The starting design was a 68-residue helical minibinder that rested its first two helices against a high-potential iron-sulfur protein from Gammaproteobacteria.

Target sequence: MEPDQSTGEQPTESSAADADADAADAQAGSQDASANETQPKLSEDSPQAKRLAYVHDADDVIASEQPRYEEGQQCTNCQLYQGTPDDEWAGCPLFAGKLVKGTGWCNAYAPRSG

Starting binder: GPVDQLIRLLRNKFSPEDPPFIPILETAVEMVSPDKRQELLDILKSKDPSKASEDDKKKFYEALKKLQ

Predicted complex (target, then binder):
Amino acid sequence: MEPDQSTGEQPTESSAADADADAADAQAGSQDASANETQPKLSEDSPQAKRLAYVHDADDVIASEQPRYEEGQQCTNCQLYQGTPDDEWAGCPLFAGKLVKGTGWCNAYAPRSG
Amino acid sequence: GPVDQLIRLLRNKFSPEDPPFIPILETAVEMVSPDKRQELLDILKSKDPSKASEDDKKKFYEALKKLQ
Repeated sequence: MEPDQSTGEQPTESSAADADADAADAQAGSQDASANETQPKLSEDSPQAKRLAYVHDADDVIASEQPRYEEGQQCTNCQLYQGTPDDEWAGCPLFAGKLVKGTGWCNAYAPRSG
Repeated sequence: GPVDQLIRLLRNKFSPEDPPFIPILETAVEMVSPDKRQELLDILKSKDPSKASEDDKKKFYEALKKLQ
């Protein structure tokens, strides 16, 4: 029997705290730049996407070129997808700083077994 | 940061034969700062790629070479 290391997790605070505004100290209004805009969507033409054969729509996968592809695979059911199945776009650690589309696919797809 | 998340996945979640391992490793090698390079190298030295495909073994050893 192996011990499992589950959880213990961080308790979540329930109060709708108000202390979040530090980050917004004046970004409203001017916008130049820099910084922390919303994350951009991954482009299928970017080098990162091409390296992993990422497409925004799993129906665009060419099965003869991607033998690991099986029908039904997409980011929303991939182990690495950082959103819920209801999120059309969410993060993926393979494409840091960019959002992937939930209907997409790439050749590093990792099914959630379960 | 994002590099730390990749390093944790390589250390704790995936083995070299798992399909996401090599893509995560190559991304981490591109992003790693000199301060984290030794940590990534130590992780790779603790992993056994012998069950990975021939292509993935080659990529594993190329990443090791880049980090040394």

The interface was largely nonpolar. From binder helix 1, P2 lay against the target's A96 and L6 against its P93. From helix 2, P20, P23 and I24 met the target's A110, A108 and L94, respectively. All structures and binding changes described here were computed, and none was confirmed by measurement.

## Candidate 1: P2D and L9V

When P2D and L9V were applied together, contact with the target was predicted to strengthen. D2 kept proline's contact with target A96, added P93 and formed a hydrogen bond to Q82, which proline's side chain cannot do. L9 had made no consistent contact, and V9 only grazed target Q79 and L80. Elsewhere, binder K13, P20 and I24 picked up target Q79, Y109 and L80, respectively. The hydrogen bond was a plausible contributor, but neither swap was tested alone. This candidate became the incumbent, the best design so far.

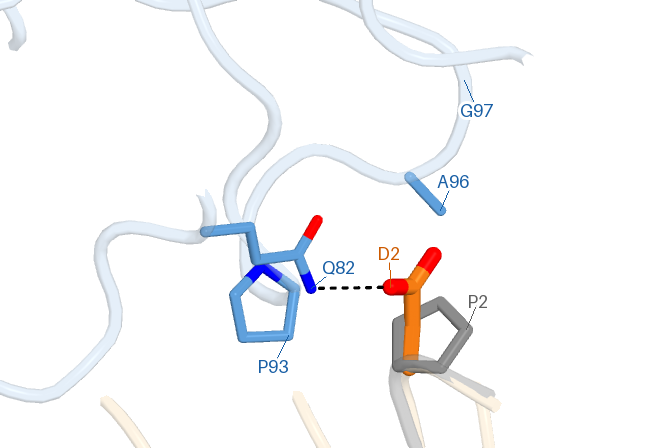
P2D near target Q82, P93, A96 and G97, with the old side chain gray, the new one orange and target residues blue. The close-ups each come from a single predicted structure, whose polar contacts are dashed; some don't hold up in repeat predictions, and the text doesn't count them.

## Candidate 2: I43V

Under I43V, predicted binding was essentially unaffected. Neither side chain engaged the target from this helix 3 position. Binder V9 settled against target L80 and binder E30 formed a salt bridge with target R51, without evident benefit. The incumbent stayed.

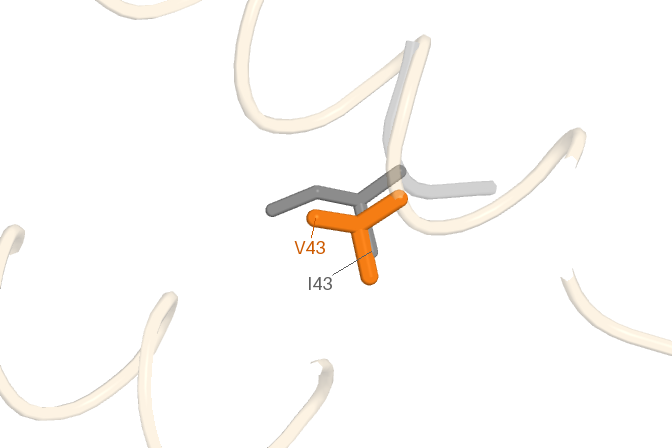
I43V, with no target residue close enough to be drawn.

## Candidate 3: L6T and F14W

The computed verdict on L6T with F14W was that binding weakened sharply. In the incumbent, L6 had nestled among target L80, P93 and L94, while F14, in the loop after helix 1, lay against target A110. The variant could not be placed reliably, so its contacts were unknown. Small, polar threonine may have covered the hydrophobic patch poorly, or tryptophan may have been too bulky. Both swaps were dropped.

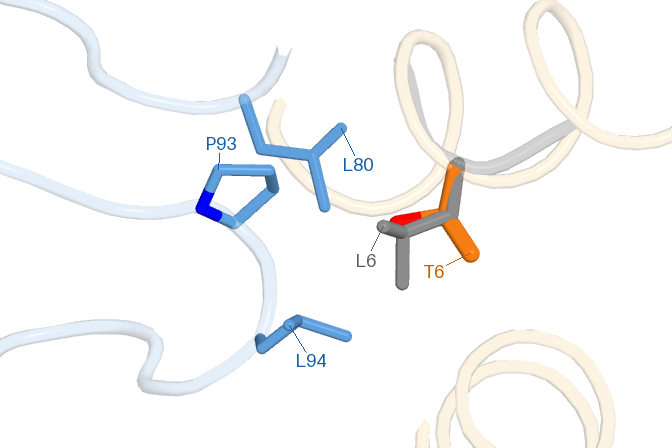
L6T laid onto the incumbent's pose, near target L80, P93 and L94.

## Candidate 4: K13R

The K13R variant was predicted to be better able to bind the target. K13, on helix 1, had leaned on target Q79. R13 instead lay against target A110 and P111 and hydrogen-bonded to the backbone of Y109. Arginine's broad guanidinium group suits both roles, which may have outweighed its closeness to the like-charged target R68.

The pose also shifted. Binder Q5 gained a hydrogen bond to the backbone of target Q79, binder F14 moved from target A110 to R68 and A108, and binder P19 lost its hold on R68. K13R joined the incumbent.

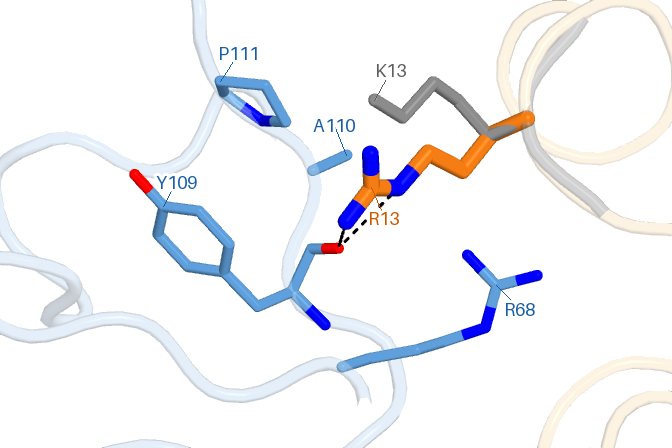
K13R near target R68, Y109, A110 and P111.

## Candidate 5: D2S

The D2S swap was about neutral for predicted affinity. Like aspartate, serine hydrogen-bonded to target Q82 and touched P93, suggesting that the bond mattered more here than the negative charge. The incumbent kept D2.

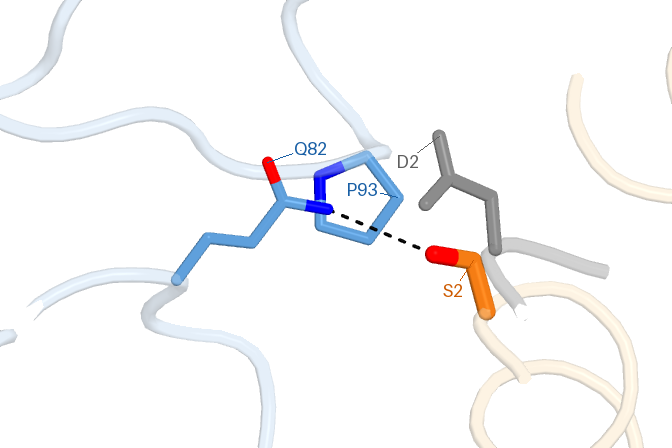
D2S beside target Q82 and P93.

## Candidate 6: T27V

Basically, T27V pushed predicted binding upward. T27, on helix 2, had only brushed target R51, P93 and L94, whereas V27 sat firmly against L94. Valine has threonine's shape with a methyl in place of the hydroxyl, probably a better match for a leucine neighbor.

The pose moved again. Binder F14 left target R68 for A110 and P111, and the backbone of binder P19 regained its hydrogen bond to R68. Binder Q5 lost its bond to target Q79, and binder R13 lost target P111. T27V was carried forward.

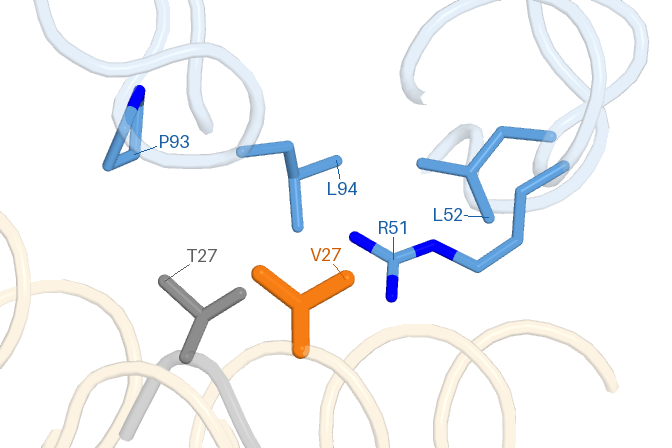
T27V near target R51, L52, P93 and L94.

## Candidate 7: Q5K

With Q5K applied, contact with the target was expected to weaken. Q5, on helix 1, had lain against target L80 and P93 and hydrogen-bonded to Q82. Lysine kept only P93, and binder D2 lost its own bond to Q82. Disrupting this small polar network seemed to cost more than a new contact between binder V27 and target L52 returned. Q5 stayed.

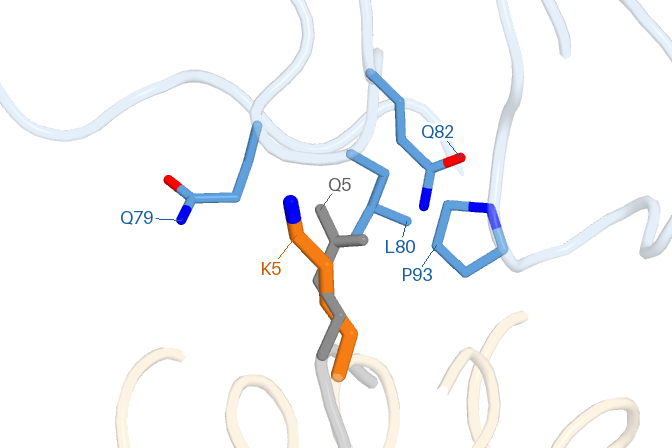
Q5K near target Q79, L80, Q82 and P93.

## Candidate 8: D2S with V27 present

Under D2S, now made on the incumbent carrying T27V, predicted binding was worse. Serine still touched target P93, but this time it lacked the hydrogen bond to Q82. The shifted pose may have put that bond beyond the shorter side chain's reach, which would explain why an earlier neutral swap now carried a cost. D2 was retained.

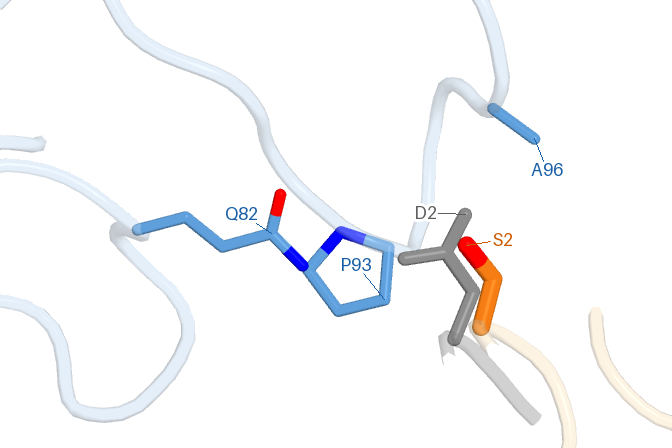
D2S near target Q82, P93 and A96.

## Candidate 9: V32A

The expectation for V32A was that binding stayed about the same. This binder loop position had no lasting contact with the target as either valine or alanine, and the swap was not adopted.

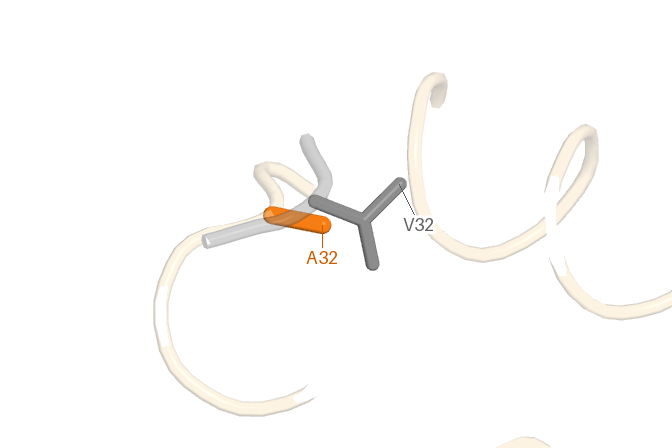
V32A, with no target residue near enough to show.

## Candidate 10: K57R

The K57R variant was modelled as about equally able to bind the target. It preserved the positive charge at a helix 4 position where neither residue engaged the target. The incumbent stood.

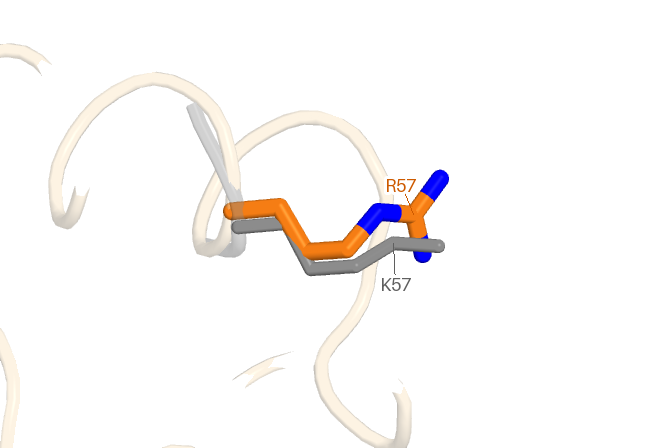
K57R, with no target residue within drawing range.

## Candidate 11: D2E

The D2E swap reduced predicted affinity. Glutamate kept the charge and the contact with target P93, and added A96, but lost the hydrogen bond to Q82. Its extra methylene probably misplaced the carboxylate. As with serine, the outcome tracked the bond, and D2 stayed.

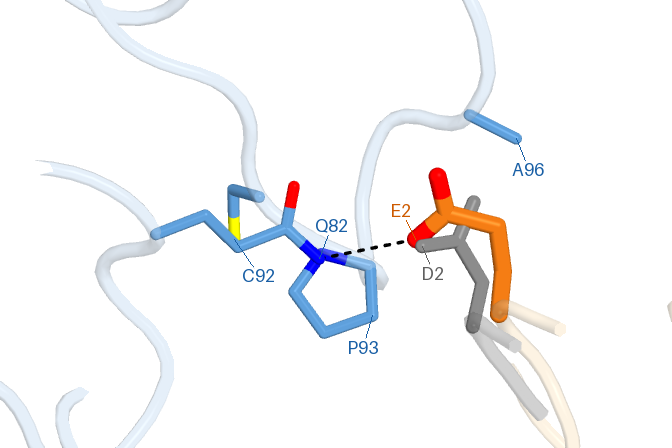
D2E near target Q82, C92, P93 and A96.

## Candidate 12: F14I

In short, F14I pushed computed binding downward. The phenylalanine ring had covered target A110 and P111, while isoleucine only skimmed Q79. Binder R13 and P20 gained target Q79 and A108, respectively, but binder D56 lost its salt bridge with target R68. Hydrophobicity alone seemed insufficient without the ring's reach and flat face. F14 was kept.

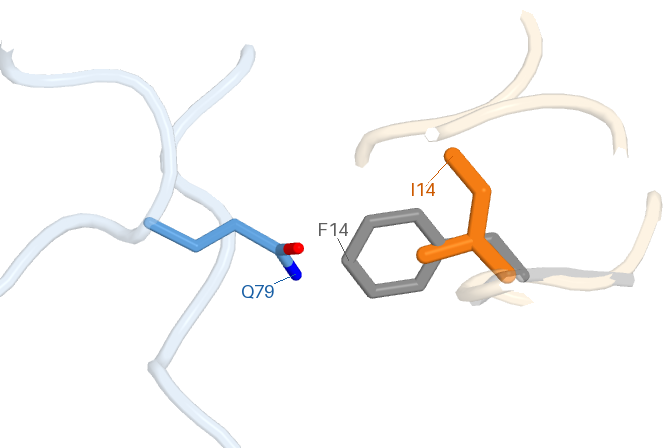
F14I beside target Q79.

## Candidate 13: L64I

When L64I was applied, binding was predicted to persist largely unchanged. Neither isomer made regular contact with the target from helix 4, and the incumbent remained.

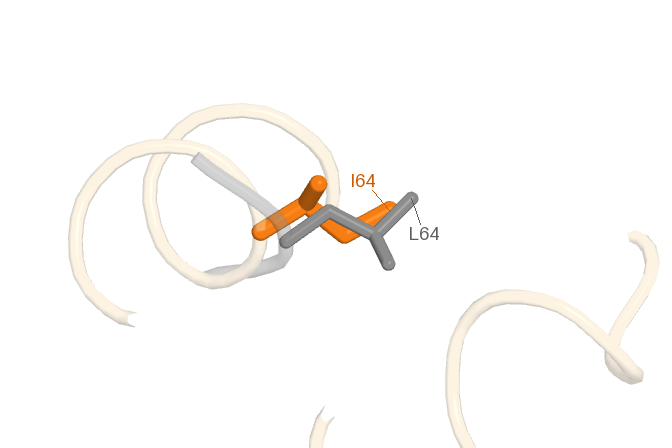
L64I, with no target residue close enough to appear.

## Candidate 14: D2S and F14L

Under D2S and F14L together, predicted binding was far worse. S2 again touched target P93 without bonding to Q82, and L14 gave up target A110 and P111 for a glancing contact with Q79. Binder Q5 lost target L80, while binder P20 gained target A108. D2S alone had cost less on this incumbent, so losing the ring probably added to the damage. Neither swap was kept.

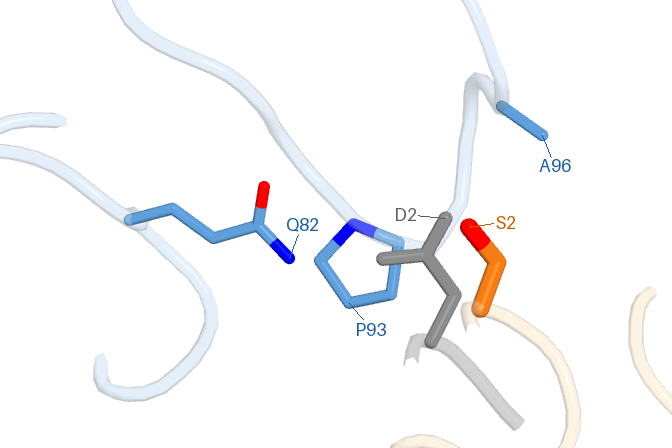
The D2S swap of this pair, near target Q82, P93 and A96.

## Candidate 15: F14V

The prediction for F14V was that binding weakened greatly. Valine lost target A110 and P111 and only brushed Q79, and binder P20's new contact with target A108 did not compensate. Smaller than isoleucine, valine was presumably an even poorer substitute for the ring. The incumbent held.

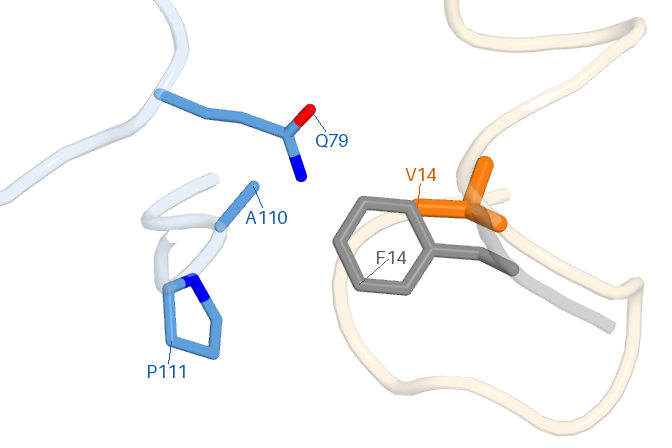
F14V near target Q79, A110 and P111.

## Candidate 16: F14Q

The F14Q variant was expected to leave the binder much less able to bind. Glutamine lost target P111 and scarcely met A110, although binder P20 again gained target A108. A flexible, polar side chain apparently could not replace a ring on this nonpolar surface. F14 stayed.

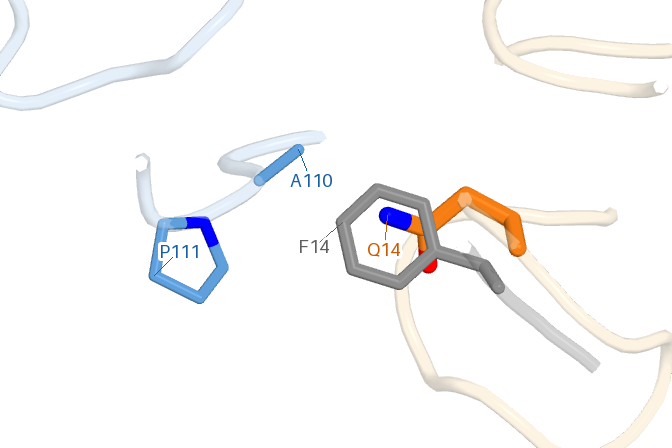
F14Q near target A110 and P111.

## The final design

The best design overall was candidate 6, carrying P2D, L9V, K13R and T27V. It was predicted to bind far better than the start, with a confidently modelled interface.

Final binder: GDVDQLIRVLRNRFSPEDPPFIPILEVAVEMVSPDKRQELLDILKSKDPSKASEDDKKKFYEALKKLQ

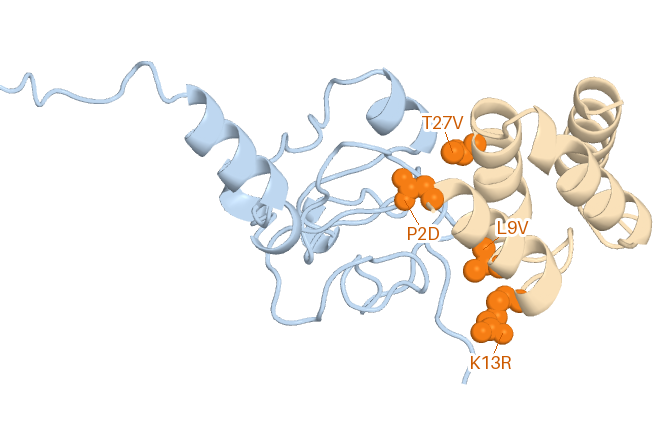
The whole final complex, with the target pale blue, the binder pale orange and the side chains that differ from the start as orange spheres.

## What the target wanted

The predictions favored nonpolar coverage of two target patches. Binder L6, V9, I24 and V27 covered the patch formed by L80, P93 and L94, with valine preferred to threonine at 27. Binder F14, P20 and P23 covered the stretch from A108 to P111, where phenylalanine at 14 outperformed every alternative tried.

Around these patches, the models favored well-placed polar groups. Binder D2 and Q5 both hydrogen-bonded to target Q82. Arginine was preferred to lysine at binder position 13, though it finally rested against target S113, so its first contacts may not explain the preference. Binder E30 paired with target R51, while binder D56 and the P19 backbone held target R68; those binder positions were never varied.

The predictions argued against aliphatic or polar replacements for binder F14, the L6T and F14W combination, and swaps at 2 or 5 that broke the bonds to target Q82. The modest swaps at binder positions 32, 43, 57 and 64, outside the interface, offered no predicted gain.